Nanobody recognition of an LprI-like domain from Atopomonas

The target is a lysozyme inhibitor LprI-like N-terminal domain-containing protein from Atopomonas, possibly just one domain of it: MRYLFPVLSLVVSTSVHAGALNDCYDRVDTRPAVSQCLSQRLDTAQQEHTALASAALNEARSLDGVTDGRHRAVQRFQQAESAFNQYRQDFCSYTQALLASGNGAEQAALACLIDLTEAHTQRLRNR

The starting binder is a nanobody, numbered sequentially along its chain: DVQLQASGGGSVQAGGSLRLSCVASQNVSSFDTVGWYRQVPGSQRERVALIVLNSPDYAGSVEGRFTISRDNAKNSIYLQMNNLKPEDSAVYYCRARNGNSYWGQGTQVTVSS

Predicted structure:
């Protein structure tokens, strides 16, 4: 047998905040497969956000019902969600522009969108 | 609610070209991702070409042959398909994503050998 199998594990992954880009590169071996992994993870992150946002909106509707809308919980939640979506798109467009010409610009944009969406969902979960 | 209307499909011989169009009922700039998927009967929809914010991304099987573009003034997304092959035959669906995902009704592309 002429093949040696060095056990070369990627030991250095993960900070405390492992990013979606690193996670996808740990799972698959080619750039097109990484782009597919990132696109699919963005779908999942946005679906989870939609579910949490729907729950938060229902809570806000209930509060406005019992307070005669005095605190405008629904409107304030919708304004916060609108501001988050605008911030996410603008910041990730800025991040994408920093890479300007690379094949990594699309992947960086996807990773940025995922990371911000997942963080926002966690804040909604912990409200 | 967002509506997407896909058009431009048809029949063409191998080596030919088609251009798909998708018109959105609201600003396409409000989506983080727009693009095209395709599906053959019995298979899952597969990614063909996306614009993620400002960067295009292509499936390996279509890179160099297909070009995605966006016209924000017309709220439209285009797919220029060149050097078509029989394996490109599918129903093509446009998609827009902004937290929710929206799909067009599809347009048939048939490439004959």

All structures and binding effects described here are computed predictions, not measurements.

The first mutant carries D32K + G99L + N100D, in the binder's CDR1 and CDR3 loops. The starting design has no reliable pose, so the old residues have no assignable partners. The result is a predicted loss. The mutant finds no dependable pose either, leaving the loss unexplained and the starting design as the current lead.

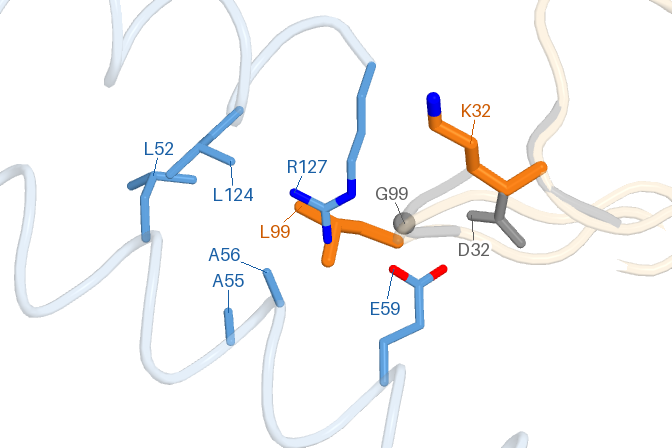
D32K + G99L near target A55, E59 and L124, with the old binder overlaid on the new pose, old side chains gray, new ones orange and target residues blue. Only one of the repeated predictions is pictured each time, with dashes for its possible hydrogen bonds; a bond that most other predictions lack is treated as absent in the text.

L53F replaces a CDR2 leucine, also without known partners, with an aromatic ring. The edit is predicted to be harmful. The placement stays uncertain, so no contact can account for this.

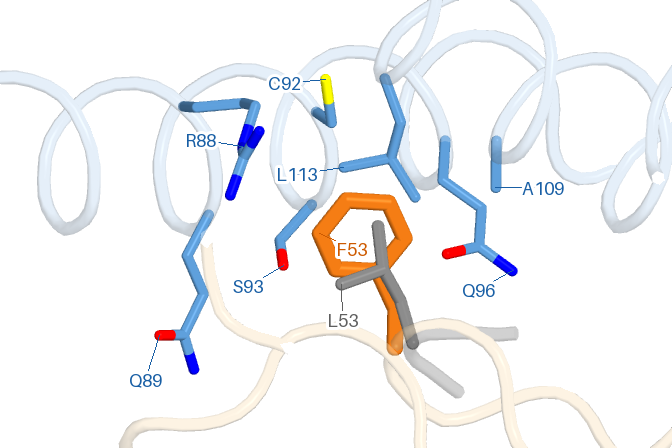
L53F near target Q89, C92, S93 and L113.

L53F + N98D + G99L combines that edit with two in CDR3, again at positions without established contacts. The predicted gain is large, and this mutant becomes the current lead. A credible pose appears on the target's helices, with binder F53 against target Q89, C92, S93, A109 and L113. Binder D98 rests on target N85 and makes backbone hydrogen bonds to Q46 and R88. Binder L99 lies against target H49, F84, N85 and R88, with a backbone hydrogen bond to N85. Since L53F alone did not help, the likely explanation is that the two loops anchor the binder together.

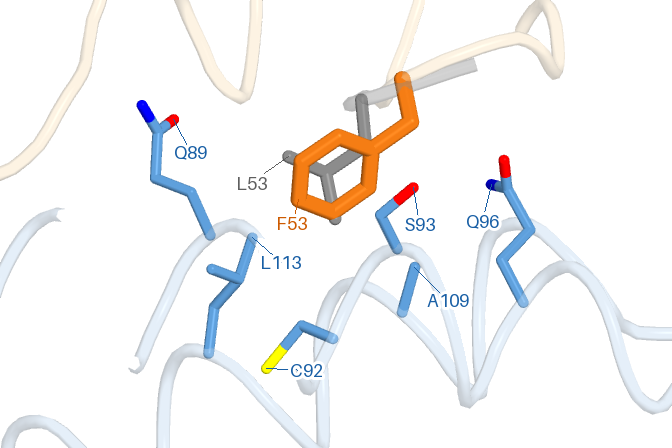
L53F beside target Q89, C92, S93, A109 and L113.

F53L + L99D + N100D alters both the F53 ring over target C92 and the leucine beside target F84, along with N100, which has a backbone hydrogen bond to target Q46. A large predicted loss follows, and the pose becomes unreliable. Shrinking one nonpolar contact while putting a charge into another could explain it, though the edits cannot be judged separately.

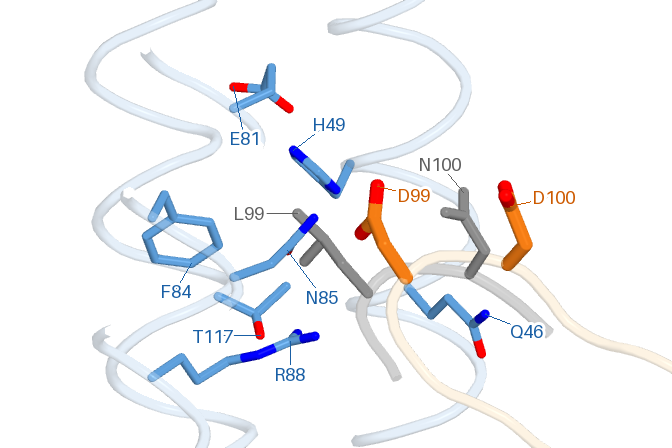
L99D + N100D near target Q46, H49, F84 and N85.

F53H + N54E + R97K changes the same ring, its neighbor N54, which has a backbone hydrogen bond to target Q96, and R97, which lies along target L42 and Q46 and forms a salt bridge with D43. The combination is predicted to be very harmful, and no trustworthy pose remains. Histidine is smaller and more polar than phenylalanine and may cover the patch less well, but either other edit could contribute.

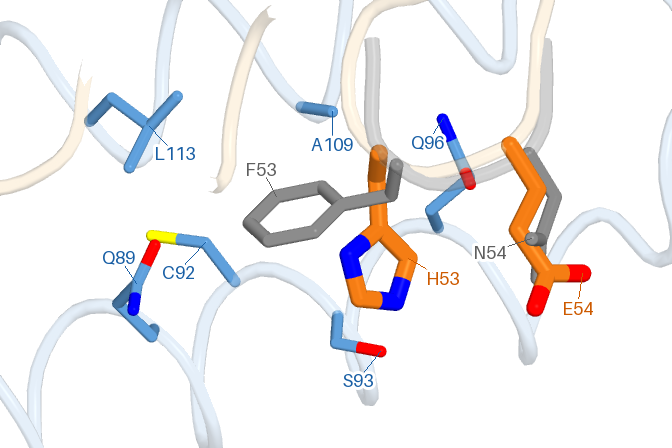
F53H + N54E overlaid on the earlier pose, near target Q89, C92, S93 and Q96.

In S30Q + D32Y + V52L, both CDR1 residues being replaced have backbone hydrogen bonds to target Q89, and D32 also pairs with R88 and touches L113. Binder V52 sits against target E106 and L110, with a backbone hydrogen bond to Q96. The predicted loss is large, and the binder has no settled placement. Tyrosine cannot form the salt bridge, and three bulkier side chains may crowd the interface.

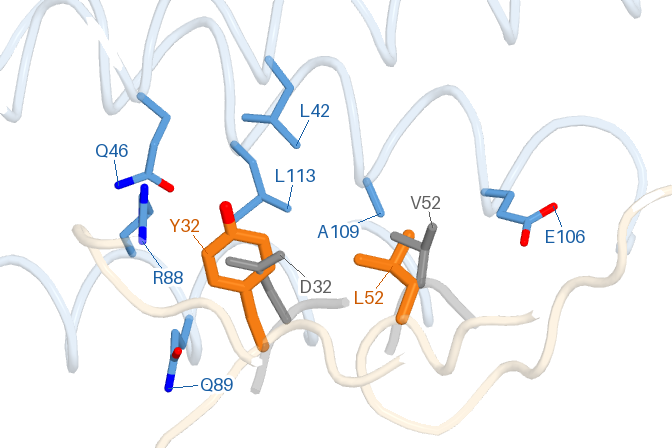
D32Y + V52L near target R88, Q89, E106 and L113.

S30Y + F53T enlarges the serine bonded to target Q89 and shrinks the ring that reaches from Q89 to L113. This pair is predicted to be harmful. Binder Y30 keeps the backbone hydrogen bond, but T53 touches only target Q96, and binder D32 loses its backbone bond to Q89. Threonine is probably too small to cover the surface the ring occupied.

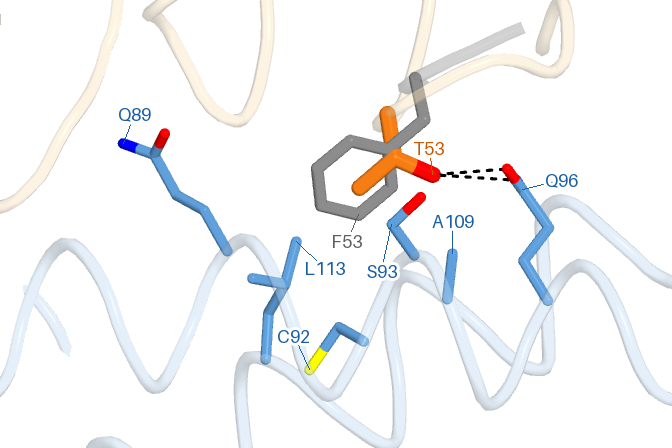
F53T near target C92, S93, Q96 and L113.

T33V + R97F replaces a CDR1 threonine that has no consistent partner and the arginine that touches target L42 and Q46 and pairs with D43. It brings a predicted gain and becomes the current lead. Binder F97 keeps the contacts with L42 and Q46 without the salt bridge, while V33 just grazes target L113. Binder D32 exchanges its backbone bond to target Q89 for a side-chain bond and packing, and D98 gains a hydrogen bond to target N85. Binder L99 loses contact with target R88, and N100 its bond to Q46. Nonpolar surface may suit this region better than charge does, although neither edit is tested alone.

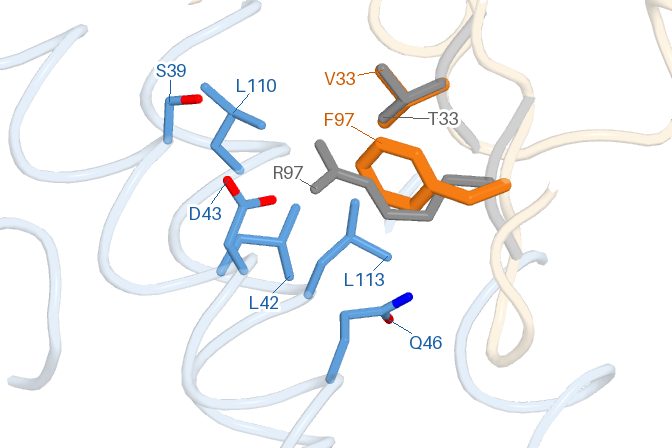
T33V + R97F near target L42, D43, Q46 and L113.

F53S + D98A cuts back the ring, which now also touches target Q96, and the aspartate hydrogen-bonded to target Q46, N85 and R88. The mutant shows a large predicted loss and no reliable pose. Alanine retains a backbone but cannot make side-chain hydrogen bonds, and serine offers little packing surface, so both loops probably lose support.

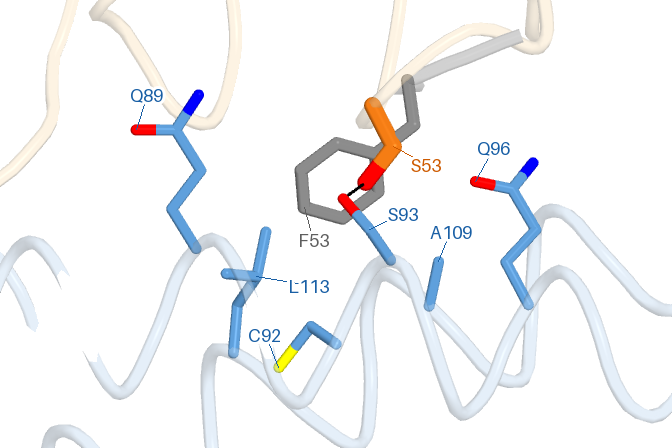
F53S near target Q89, C92, S93 and L113.

L99Q puts an amide in place of the leucine that lies against target H49, F84 and N85. On its own, this edit is predicted to be very harmful, and the pose is no longer dependable. Glutamine is of broadly similar size, which suggests that this spot needs leucine's nonpolar character or branched shape.

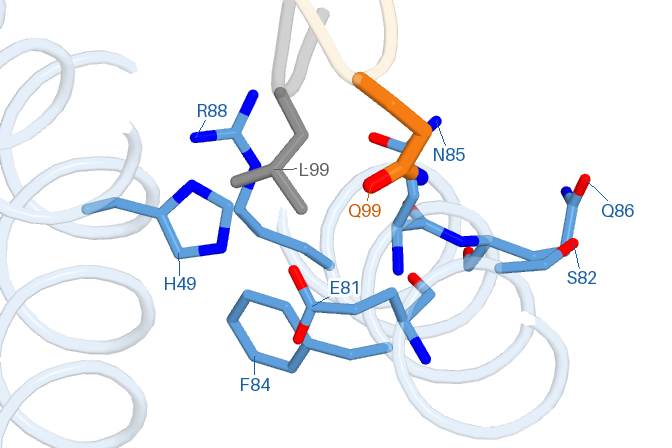
L99Q overlaid on the earlier pose, near target H49, F84 and N85.

D32L exchanges the aspartate that pairs with target R88, hydrogen-bonds to Q89 and touches L113. The outcome is a large predicted loss, with no convincing placement. Leucine branches much as aspartate does but can make neither polar interaction, so the carboxylate appears to matter more than nonpolar contact with L113.

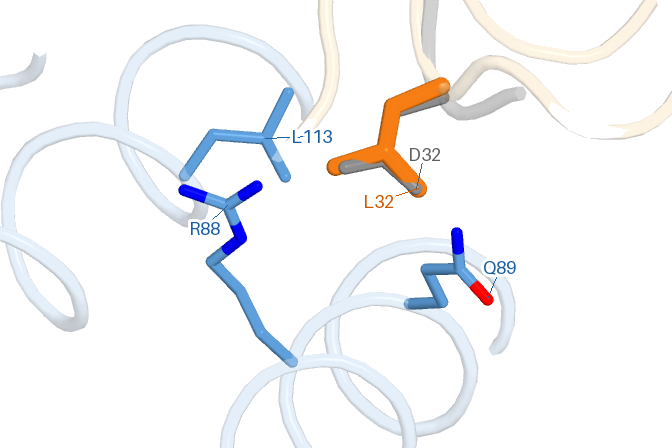
D32L near target R88, Q89 and L113.

D32E lengthens that same aspartate, between target R88 and Q89, by one methylene group. This too is predicted to be very harmful. Binder E32 keeps the salt bridge and the packing but lacks the hydrogen bond to Q89. Binder D98 loses its contacts with target N85 and its backbone bond to Q46, and new contacts from binder L99 to R88 and N100 to Q46 do not compensate. Charge alone is evidently insufficient: the extra length probably disturbs the surrounding hydrogen bonds.

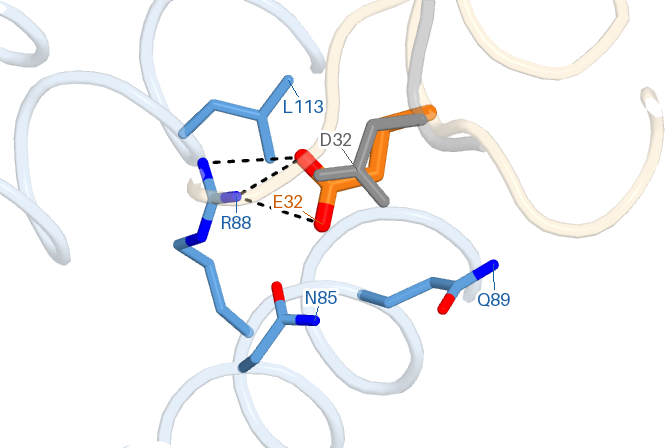
D32E near target N85, R88, Q89 and L113.

F31T + N54G replaces a CDR1 phenylalanine that only brushes target Q89 and the asparagine with a backbone bond to target Q96. A large loss is predicted, and the pose becomes uncertain. Direct contacts explain little here. F31 may support its loop's shape, or glycine may make CDR2 too flexible.

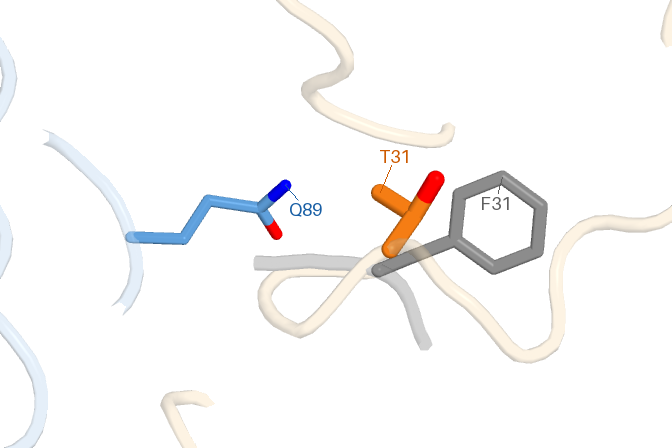
F31T near target Q89.

D57Q + D98G + L99D changes the two CDR3 residues that meet target N85, together with D57 in CDR2, which hydrogen-bonds to target S35 and lies against the like-charged E106. The set is predicted to be very harmful, leaving no credible pose. Any relief of repulsion at position 57 is probably outweighed by a looser CDR3 and a charge beside target F84.

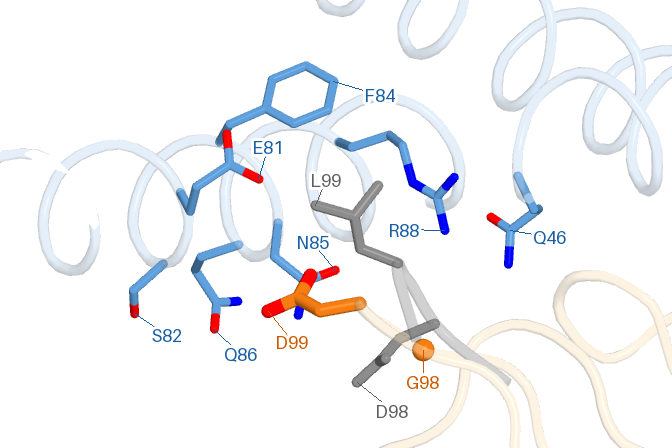
D98G + L99D overlaid on the earlier pose, near target Q46, F84, N85 and R88.

S101Y places a large aromatic side chain on a CDR3 position with no persistent target contact. The result is a predicted loss, even though Y101 now lies against target Q46. The contacts do not show why, but they do show that an added contact need not improve a design.

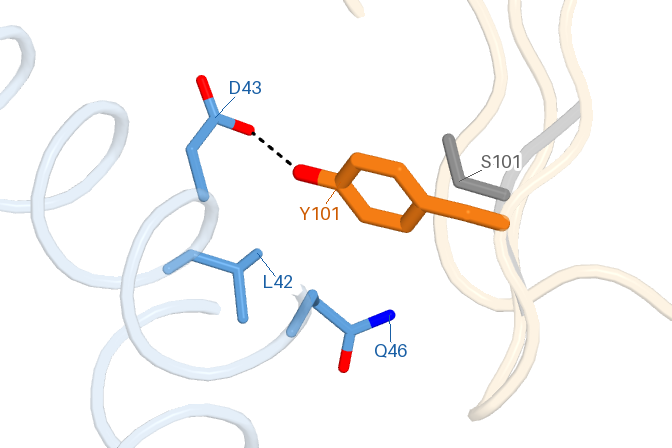
S101Y near target L42, D43 and Q46.

N100D gives a negative charge to a CDR3 asparagine that by now makes only glancing contact with target Q46. The edit is predicted to be helpful, and the mutant becomes the current lead. Binder D100 has no lasting target contact, so any effect is presumably indirect, perhaps through loop shape or electrostatics. The same edit was part of two earlier predicted losses, a reminder that a combination says little about each member.

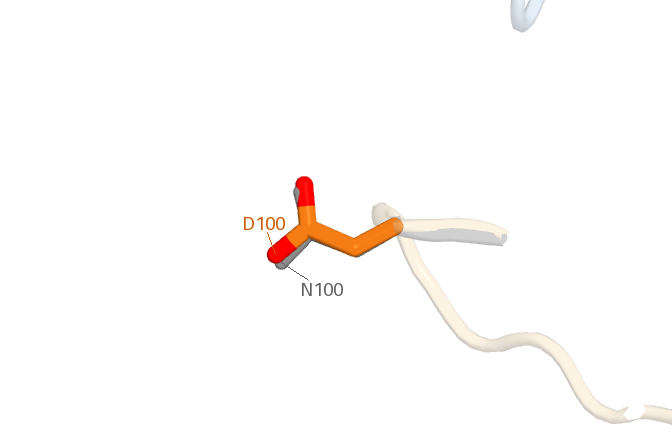
N100D, with no target residue close enough to be drawn.

V52H + F97S + L99T makes three nonpolar contacts more polar: binder V52 on target E106, A109 and L110, binder F97 on L42 and Q46, and binder L99 on H49, F84 and N85. The predicted loss is large, with no reliable pose. Reduced hydrophobic burial is the likely cause, though each edit's share is unknown.

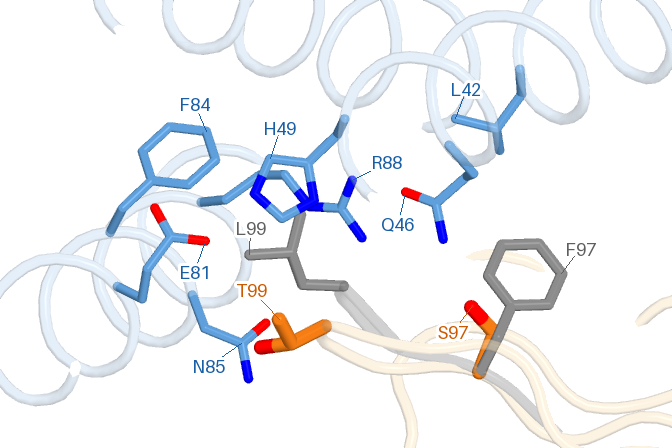
F97S + L99T overlaid on the earlier pose, near target L42, Q46, H49 and F84.

D32T + F53P replaces the aspartate held by target R88 and Q89 and the ring spread over the patch around C92. The pair is predicted to be very harmful. Binder T32 touches only target L113, and P53 only S93. Binder N54 and S55 gain hydrogen bonds to target Q96 and E106, and binder D57 escapes the repulsion from E106, but S30 loses its bond to Q89 and V52 its contact with E106. The new bonds apparently cannot replace the salt bridge and broad aromatic contact.

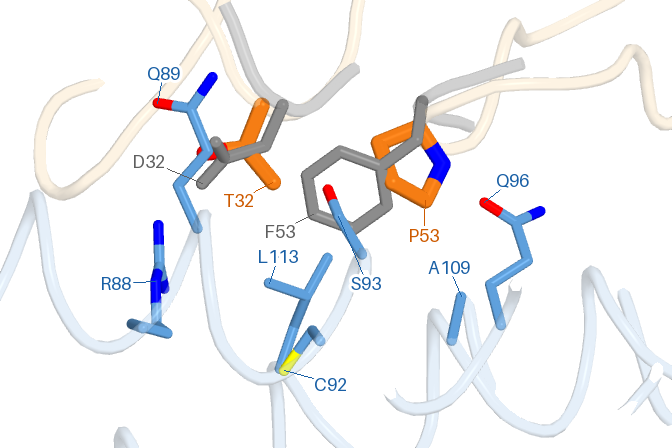
D32T + F53P near target R88, Q89, S93 and L113.

F53L + D98G + L99D edits the ring over target C92 and the CDR3 pair bonded to target Q46 and N85. It gives a large predicted loss, and no dependable pose survives. All three positions that first came together to give a pose are altered, which probably weakens both loops' hold at once.

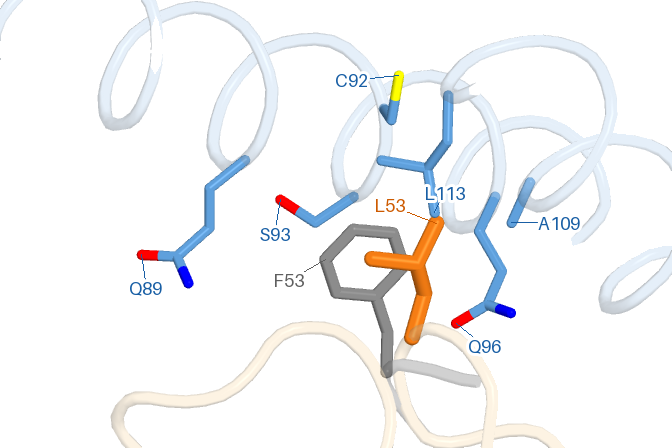
F53L overlaid on the earlier pose, near target Q89, C92, S93 and L113.

The best design overall carries T33V + L53F + R97F + N98D + G99L + N100D, with a confidently modelled interface and a large predicted gain over the start: DVQLQASGGGSVQAGGSLRLSCVASQNVSSFDVVGWYRQVPGSQRERVALIVFNSPDYAGSVEGRFTISRDNAKNSIYLQMNNLKPEDSAVYYCRAFDLDSYWGQGTQVTVSS

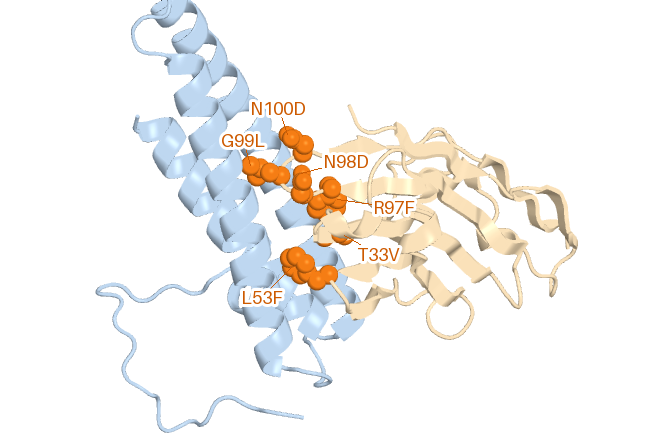
The final complex, with the target pale blue, the binder pale orange and side chains that differ from the start as orange spheres.

The predictions favor a binder that meets this helical face with nonpolar contacts around a closely fitted acid. The clearest preferences, each supported by single edits, are aspartate at binder position 32, pairing with target R88 and bonding to Q89, and leucine at 99, against target H49, F84 and N85. Evidence from combined edits favors phenylalanine at 53, over target C92, A109 and L113, aspartate at 98 beside target N85, and phenylalanine at 97 against target L42 and Q46, accompanied by valine at 33. Aspartate at 100 is favored without a steady contact.

Around these, binder V52, N54 and S55 hydrogen-bond to target Q96, binder S30 to Q89, and binder D57 and framework R47 to S35 and Q36 respectively, while binder R95 pairs with target D43. None of these is tested alone. The predictions argue against lengthening or neutralizing the acid at 32, polar residues at 99, smaller side chains at 53 or 98, and a bulky ring at 101.